User: This site on the chloroplastic 50S ribosomal protein L23 mixes greasy side chains with charged ones across helices, a strand and loops. How can an antibody cover the nonpolar surface while keeping the polar groups satisfied?

Target: MKKIEDSNTLVFIVDLRAGKKKIKDAVKKMYDIQTKKVNTLIRPDGTKKAYVRLTPDYDALDVANKIGII

Starting antibody Fv: VH: EVQLVQSGAEVKKPGASVKVSCKASGYDFEKYNIHWVRQAPGQGLEWIGGILVFFGQAFYRRKFQGRVTMTADTSTSTVYMELSSLRSEDTAVYYCARTATPLSQYFAYWGQGTLVTVSS VL: DVQVTQSPSSLSASVGDRVTITCRSSQSLLSYYGYNFFSWYLHKPGKAPQLLIYEVSNRASGVPDRFSGSGSGTDFTLTISSLQPEDFATYYCQQVYGGQSTFGQGTKVEIK

Structure prediction before any mutation:
Amino acid sequence: MKKIEDSNTLVFIVDLRAGKKKIKDAVKKMYDIQTKKVNTLIRPDGTKKAYVRLTPDYDALDVANKIGII
Amino acid sequence: EVQLVQSGAEVKKPGASVKVSCKASGYDFEKYNIHWVRQAPGQGLEWIGGILVFFGQAFYRRKFQGRVTMTADTSTSTVYMELSSLRSEDTAVYYCARTATPLSQYFAYWGQGTLVTVSS
Amino acid sequence: DVQVTQSPSSLSASVGDRVTITCRSSQSLLSYYGYNFFSWYLHKPGKAPQLLIYEVSNRASGVPDRFSGSGSGTDFTLTISSLQPEDFATYYCQQVYGGQSTFGQGTKVEIK
Repeated sequence: MKKIEDSNTLVFIVDLRAGKKKIKDAVKKMYDIQTKKVNTLIRPDGTKKAYVRLTPDYDALDVANKIGII
Repeated sequence: EVQLVQSGAEVKKPGASVKVSCKASGYDFEKYNIHWVRQAPGQGLEWIGGILVFFGQAFYRRKFQGRVTMTADTSTSTVYMELSSLRSEDTAVYYCARTATPLSQYFAYWGQGTLVTVSS
Repeated sequence: DVQVTQSPSSLSASVGDRVTITCRSSQSLLSYYGYNFFSWYLHKPGKAPQLLIYEVSNRASGVPDRFSGSGSGTDFTLTISSLQPEDFATYYCQQVYGGQSTFGQGTKVEIK
């Protein structure tokens, strides 16, 4: 919640093999939204998180509420 | 034509688990999200949770966290909902439903429902 | 947690009557973008629910124009302008807030 509001960022759990470009392209293809930056982090349990920062013309909190990931 | 076809009725004992399937056809399976809604006898509709099919990422109503797991199998275009530690109050018709758009949580297409009965 | 209170819980009406059903949310959306995550469904015994209205006032595909939705803030209304025989059913509102979906408890519309 706070990260989404403060940095206009969506958080997804993704395949370990998924690179930043692939994640960016998938978000664009699936949701037709523009991304500014993608960062990834591997969690202690072995899952990979993607932090997808949206361009200013999109509101990450609004998108998250629409799709239910918050 | 969009279709969601669910697995058949189940009878379970308290403490058991149930896994209900929802096979999708007639659309790009990974583009839309699938949610689960139930109705207990004499009660209203109750949202359980949903899954972002593309990511395989599920999110649940808080009261079900720890008891429910939702998964997707893209090779068979099928979503599963597993509910564990069953109690008599989990007796209900369980529906899978597809969102109207990729960016929505309102349900345009529904499965036929699966009756799950929990009795001792 | 958001609570959604639907009223009345049941009503009796005749074909041709105007029917109004209301839902009140315990939580108002403060979105400046004007999004209202409110929808209405029709449900008949032995059938799956059917989407009627989405985002407060938009009719779903194939839904007759006698169904209309309105509201803002915490108060939302479904109106059936002239009740038809096929409209006797239970109606549910739905709110999405904080990624959580909540249905009202339902309104059963019965023949008088």

Expert: It needs a matching shape, and partners for the polar groups it buries. All structures and binding effects here come from computational prediction, not laboratory measurement. The starting design, our current lead, has no reliable pose on the target. Binder residues carry HC or LC, for heavy or light chain, and are numbered sequentially along each; unprefixed residues are the target's.

User: The first trial combines HC Leu103→His, LC Tyr35→Phe and LC Phe37→Pro, with no established contacts to go on. Does binding get worse or better?

Expert: Worse, the prediction says. This variant cannot be placed reliably either, so contacts offer no explanation.

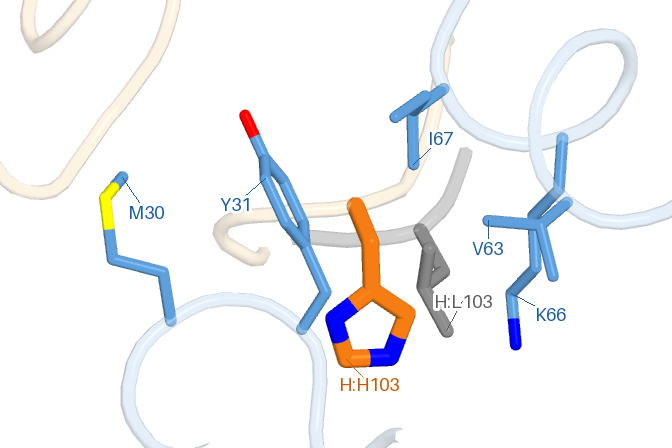
HC Leu103→His, old side chain gray and new orange, with target Tyr31, Val63 and Lys66 in blue. The close-ups each come from a single predicted structure, whose polar contacts are dashed; some don't hold up in repeat predictions, and the text doesn't count them.

User: How does LC Gly34→Tyr, again without known contacts, fare against the current lead?

Expert: It fares better in the model and becomes the current lead. A pose emerges, with the backbone of LC Tyr34 hydrogen-bonding to Asp62. That bond needs no ring, so the bulky tyrosine may help by shaping a loop that glycine leaves floppy.

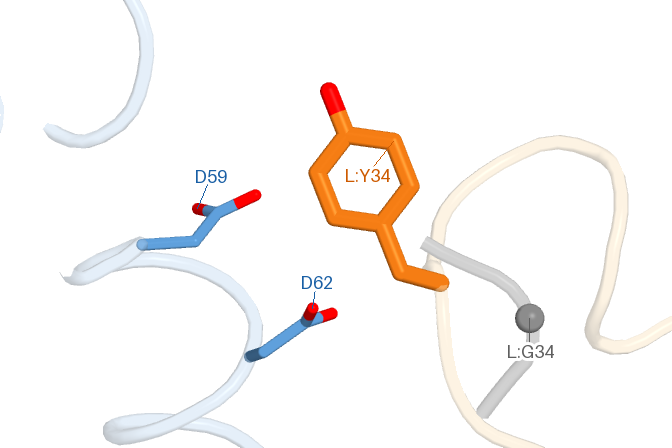
LC Gly34→Tyr with target Asp59 and Asp62, the old binder overlaid on the new pose.

User: HC Leu52 rests against Phe12, Ile67 and Ile69, LC Tyr35 meets Asp62 and Lys66, and LC Val96 grazes Asn65. Are HC Leu52→Tyr, LC Tyr35→Asn and LC Val96→Thr likely to make the binder stickier?

Expert: No, it is predicted to be far less sticky, and the pose becomes uncertain. Tyrosine may crowd the nonpolar patch that leucine fits, though any of the edits could contribute.

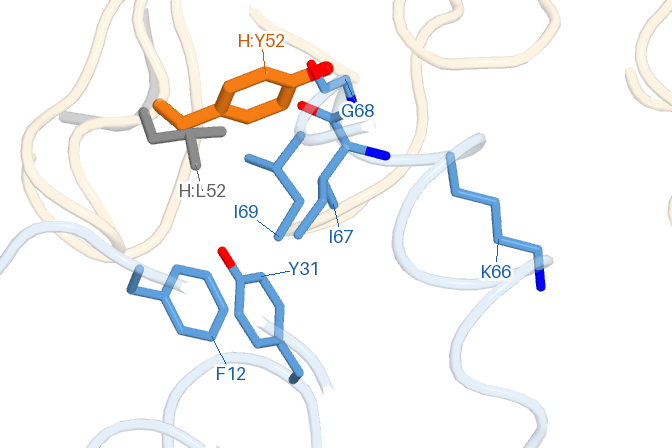
HC Leu52→Tyr overlaid on the earlier pose, with target Phe12, Ile67 and Ile69.

User: LC Tyr32 lies against Met1. Would LC Tyr32→Lys hurt how the binder sticks?

Expert: No, no real effect is expected, and the current lead stays. The lysine finds no steady partner, while LC Tyr33 loses its packing with Asn65 and LC Tyr35 with Asp62. These contacts seem to count for little here.

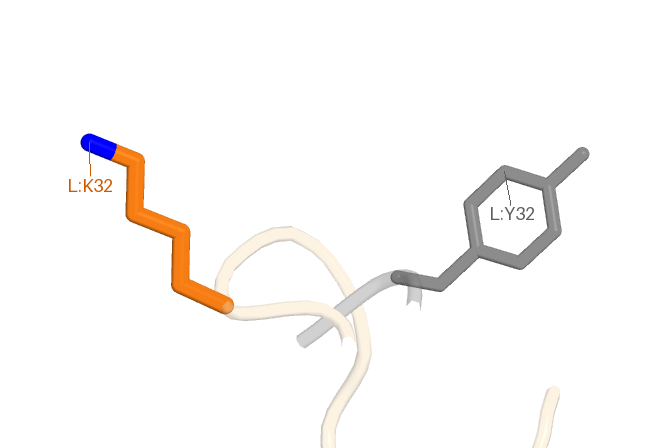
LC Tyr32→Lys, the old binder overlaid on the new pose, with no target residue near enough to draw.

User: HC Ser104 brushes Lys66, LC Tyr35 contacts Asp62 and Lys66, and the LC Gly99 backbone hydrogen-bonds to Asn65. Would HC Ser104→Trp, LC Tyr35→Asn and LC Gly99→Ser be worth keeping?

Expert: No, predicted binding declines, with no dependable pose. Tryptophan may be too large, or serine may disfavor a backbone shape that glycine allows; the trial cannot separate the edits.

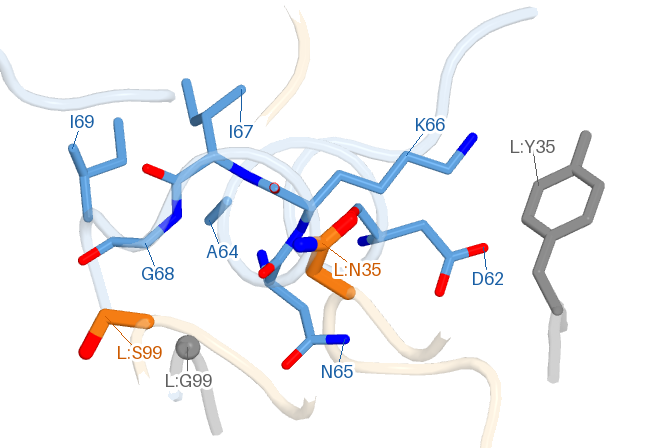
LC Tyr35→Asn and LC Gly99→Ser overlaid on the earlier pose, with target Asp62, Asn65 and Lys66.

User: HC Phe54 covers Ala26 and Met30, HC Ser104 skims Lys66, and LC Tyr33 spans Leu61, Asp62, Asn65 and Ile70. Is binding worse or better with HC Phe54→Leu, HC Ser104→Gly and LC Tyr33→Arg?

Expert: Most likely worse, according to the model, which no longer settles on a pose. Removing aromatic faces from both helical patches plausibly costs packing.

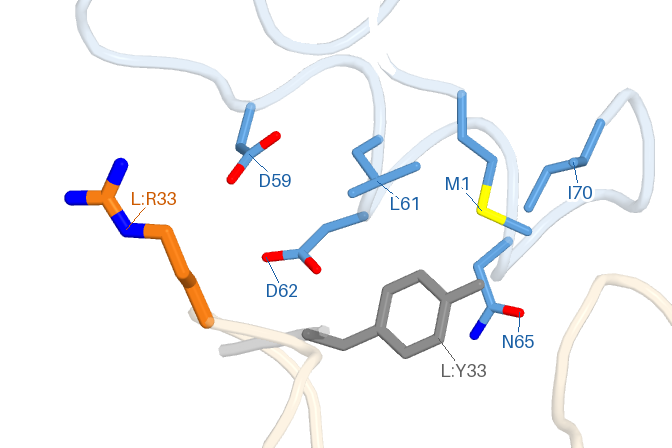
LC Tyr33→Arg overlaid on the earlier pose, with target Leu61, Asp62, Asn65 and Ile70.

User: HC Gln57 touches Ile13 and hydrogen-bonds to its backbone, while the LC Gly98 backbone bonds to Asn65. How does HC Gln57→Phe with LC Gly98→Ser fare?

Expert: It is predicted to fare much worse, without a trustworthy pose. Phenylalanine's side chain cannot hydrogen-bond to the target strand, a plausible cost, although the serine may share the blame.

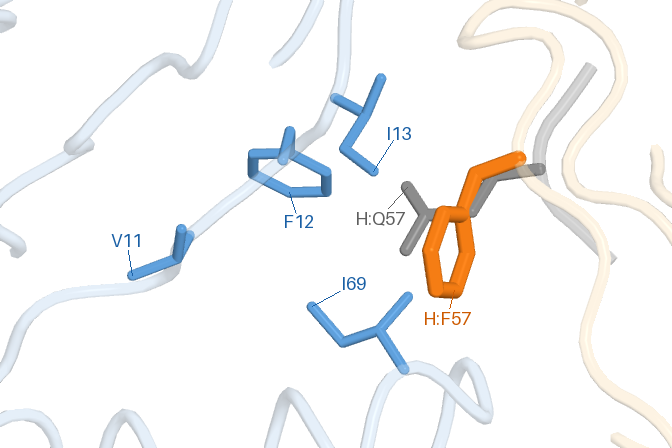
HC Gln57→Phe with target Val11, Phe12, Ile13 and Ile69.

User: HC Ala100 has no steady target contact, and LC Gly98 has that backbone bond to Asn65. Are HC Ala100→Gly and LC Gly98→Glu likely to make the binder stickier?

Expert: Yes, far stickier in the prediction, and both edits enter the current lead. HC Gly100 has no steady contact either, and LC Glu98 only grazes Ile70. Elsewhere, HC Ser104 gains a backbone-to-backbone hydrogen bond with Lys66, HC Gln105 packs against Ile67, and LC Tyr33 hydrogen-bonds to Asp59, while HC Leu52 leaves Ile67 and LC Tyr35 leaves Asp62. The pair seems to act indirectly, by reseating the loops.

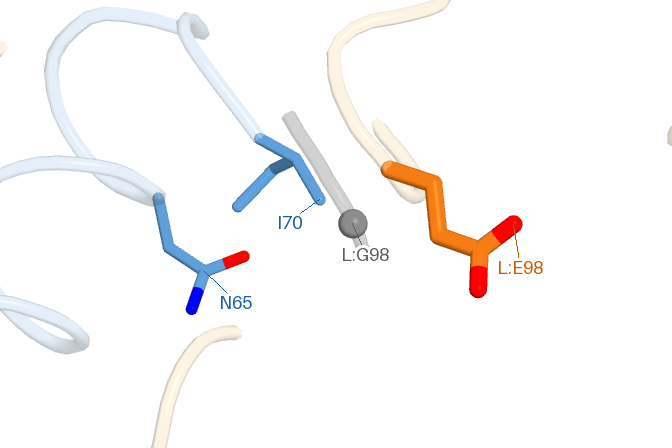
LC Gly98→Glu with target Asn65 and Ile70.

User: HC Lys31 leans on Met30, HC Gly100 has no steady partner, and HC Ser104 bonds to the Lys66 backbone. Would HC Lys31→Phe, HC Gly100→Ala and HC Ser104→Thr hurt?

Expert: Yes, they are predicted to hurt. HC Phe31 covers Ala26, Lys29 and Met30, and some packing appears elsewhere, but HC Thr104 merely brushes Lys66. HC Gln105 loses its bond to the Asn65 backbone and its contact with Ile67, and HC Gln57 its packing with Ile13. The extra surface apparently fails to repay those losses.

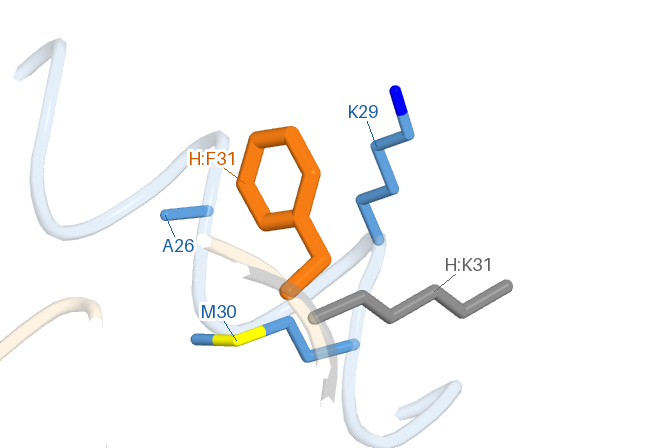
HC Lys31→Phe with target Ala26, Lys29 and Met30.

User: LC Asn36 makes no lasting target contact. If LC Asn36→His were adopted, would it be worth keeping?

Expert: No, computed binding declines sharply. The histidine just reaches Lys66, and LC Tyr33 stops packing against Asp59. Such small changes hardly explain the drop; perhaps asparagine supports the loop from within.

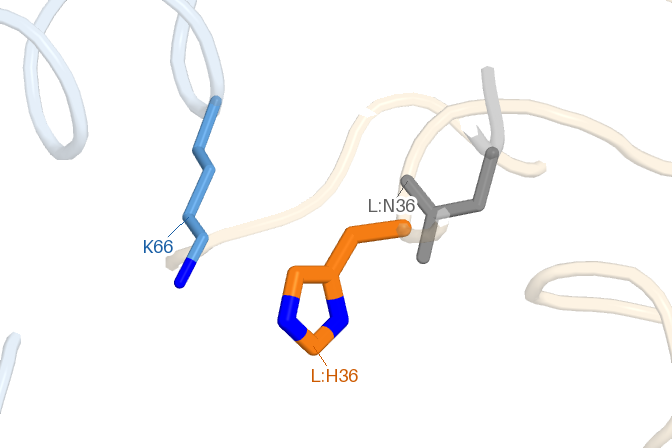
LC Asn36→His with target Lys66.

User: HC Phe59 skims Ile67 and Gly68, HC Leu103 sits against Tyr31 and Lys66, and LC Phe37 against Asn65 and Lys66. Do HC Phe59→His, HC Leu103→Pro and LC Phe37→Ser make binding worse or better?

Expert: Much worse, by prediction, and no clear pose remains. The edits probably strip packing from around Lys66, whose long side chain offers nonpolar surface, and proline may also distort the loop.

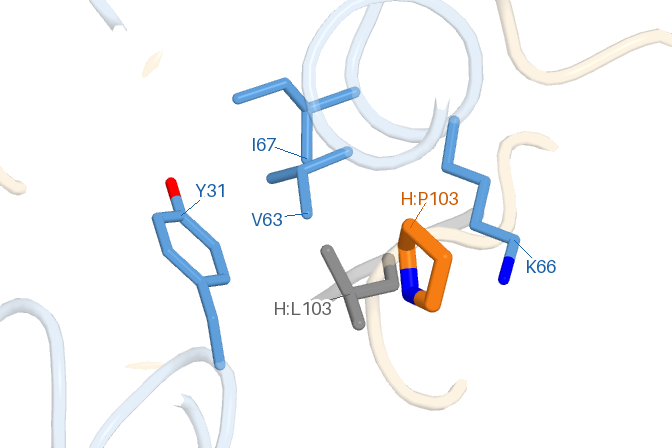
HC Leu103→Pro overlaid on the earlier pose, with target Tyr31, Val63, Lys66 and Ile67.

User: HC Gln57 holds the Ile13 backbone, and HC Pro102 rests on Tyr31. How does HC Gln57→Met with HC Pro102→Trp compare with the current lead?

Expert: It fares far worse in the model, which cannot place it confidently. Methionine has roughly glutamine's length without its amide, and tryptophan replaces a small, rigid ring with a large side chain. Either could be responsible.

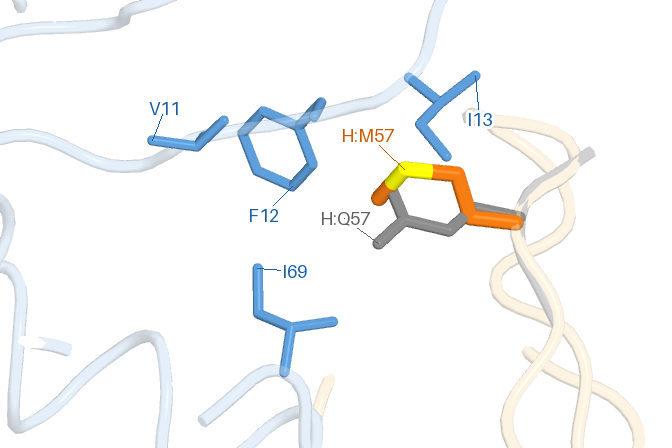
HC Gln57→Met overlaid on the earlier pose, with target Phe12 and Ile13.

User: With HC Pro102 on Tyr31 and LC Glu98 grazing Ile70, are HC Pro102→Phe and LC Glu98→Trp likely to make the binder stickier?

Expert: No, it is expected to be much less sticky, with an unresolved pose. Another setback with an aromatic at HC position 102 suggests that compact proline suits it, though neither trial isolates that edit.

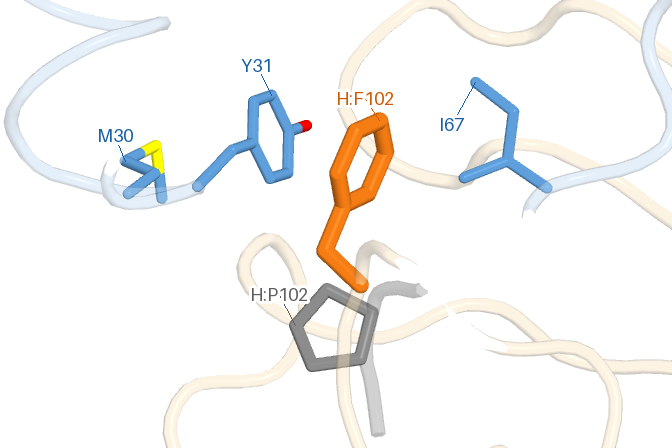
HC Pro102→Phe with target Met30, Tyr31 and Ile67.

User: LC Phe37 presses on Asn65 and Lys66, while LC Tyr35 and LC Ser101 have no steady target partners. Would LC Tyr35→Glu, LC Phe37→Gln and LC Ser101→Thr hurt?

Expert: Yes, modelled binding suffers. LC Gln37 only skims Asn65 and Lys66, and the other new residues make no steady contact. Despite added packing elsewhere, HC Gln105 lets go of the Asn65 backbone and Ile67. The phenyl ring may help seat the binder on this helix.

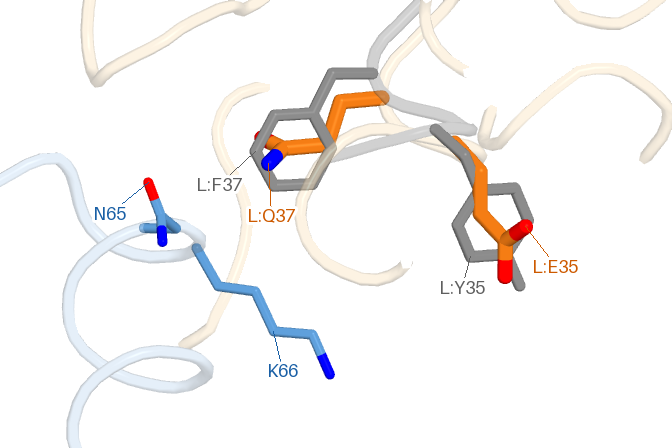
LC Phe37→Gln and LC Tyr35→Glu with target Asn65 and Lys66.

User: HC Lys31 touches Met30, and LC Phe37 touches Asn65 and Lys66. Would HC Lys31→Tyr and LC Phe37→Tyr be worth keeping?

Expert: No, predicted binding declines. HC Tyr31 reaches Lys29 and Met30, but LC Tyr37 keeps only Lys66. Packing shifts elsewhere, and the bonds from HC Ser104 and HC Gln105 to the target backbone vanish. Again, new packing seems a poor trade for those bonds.

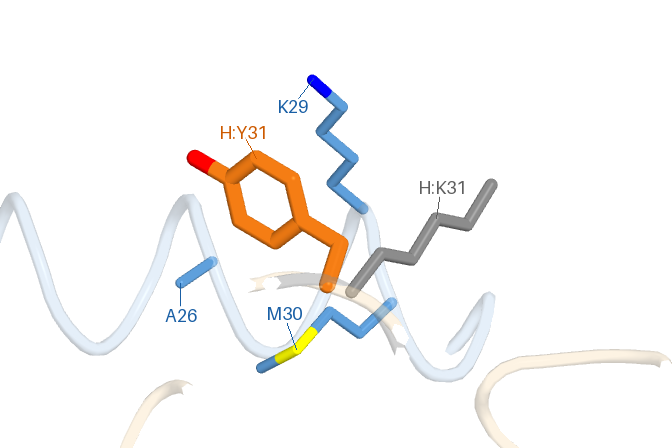
HC Lys31→Tyr with target Ala26, Lys29 and Met30.

User: LC Tyr32 brushes Asp62, while LC Leu30 and LC Tyr35 lack steady contacts. Is binding worse or better with LC Leu30→Ser, LC Tyr32→Lys and LC Tyr35→Arg?

Expert: Better, the model suggests, and all three join the current lead. None holds the target steadily, but HC Gln105 now packs against Lys66 and hydrogen-bonds to its backbone. Added positive charge might suit the acidic Asp59 and Asp62, or the loop may settle differently. The lysine alone is about neutral in its earlier trial, so credit stays with the combination.

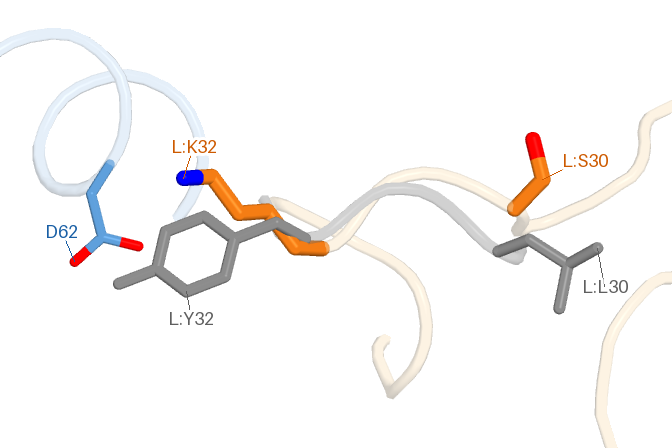
LC Tyr32→Lys and LC Leu30→Ser with target Asp62.

User: LC Tyr34 now only grazes Asn65. How does LC Tyr34→Ser fare?

Expert: It fares far worse in the prediction. The serine's backbone bonds to Asp62 and other contacts appear, yet HC Ser104 and HC Gln105 lose their bonds to the Lys66 backbone, and HC Phe54 leaves Lys22. This lone edit suggests that tyrosine's bulk helps position the wider interface despite touching little itself.

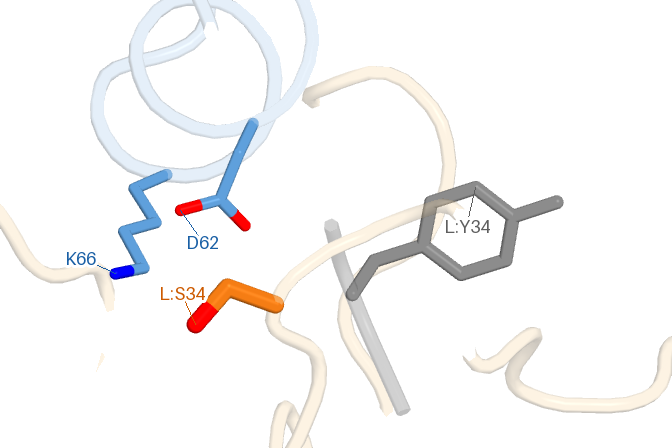
LC Tyr34→Ser with target Asp62 and Lys66, the old binder overlaid on the new pose.

User: HC Lys31 meets Met30, HC Leu103 meets Tyr31 and Lys66, and LC Tyr34 brushes Asn65. Are HC Lys31→Tyr, HC Leu103→Glu and LC Tyr34→Gly likely to make the binder stickier?

Expert: No, it is computed to be far less sticky and has no reliable pose. Losing LC Tyr34 is a likely cause, and glutamate may pay to shed water in leucine's largely nonpolar niche.

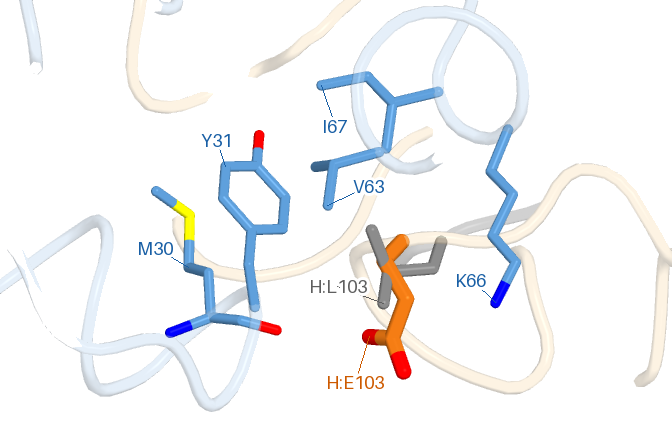
HC Leu103→Glu with target Tyr31, Val63, Lys66 and Ile67.

User: Which design is best overall?

Expert: The current lead, predicted to bind far better than the start and with a confident interface. It carries HC Ala100→Gly, LC Leu30→Ser, LC Tyr32→Lys, LC Gly34→Tyr, LC Tyr35→Arg and LC Gly98→Glu.

Final design: VH: EVQLVQSGAEVKKPGASVKVSCKASGYDFEKYNIHWVRQAPGQGLEWIGGILVFFGQAFYRRKFQGRVTMTADTSTSTVYMELSSLRSEDTAVYYCARTGTPLSQYFAYWGQGTLVTVSS VL: DVQVTQSPSSLSASVGDRVTITCRSSQSLSSKYYRNFFSWYLHKPGKAPQLLIYEVSNRASGVPDRFSGSGSGTDFTLTISSLQPEDFATYYCQQVYEGQSTFGQGTKVEIK

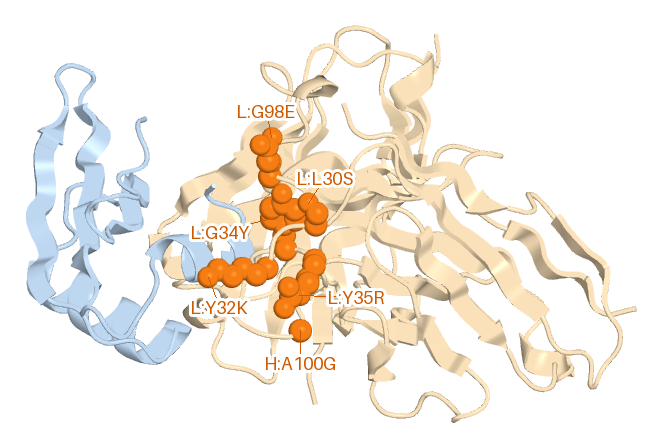
The final complex, target pale blue and binder pale orange, with side chains that differ from the start as orange spheres.

User: What does this target want from a binder?

Expert: The predictions favor nonpolar packing secured by hydrogen bonds to the target's backbone. HC Leu52, HC Phe54 and HC Phe55 cover the surface around Phe12, Ala26 and Met30, while compact HC Pro102 and aliphatic HC Leu103 meet Tyr31. Aromatic LC Tyr33 and LC Phe37 lie along the helix bearing Asn65. For polar anchors, the amide of HC Gln57 bonds to the Ile13 backbone, HC Ser104 and HC Gln105 hold the backbone at Asn65 and Lys66, and HC Asp28 forms a salt bridge with Lys29.

They also favor residues that touch little: LC Tyr34, LC Asn36, and HC Gly100 paired with LC Glu98. They argue against shrinking LC Tyr34 and, on the weaker evidence of combined edits, against aromatics at HC positions 31 and 102, replacing HC Gln57, HC Leu103 or LC Phe37, and adding packing at the expense of the backbone hydrogen bonds.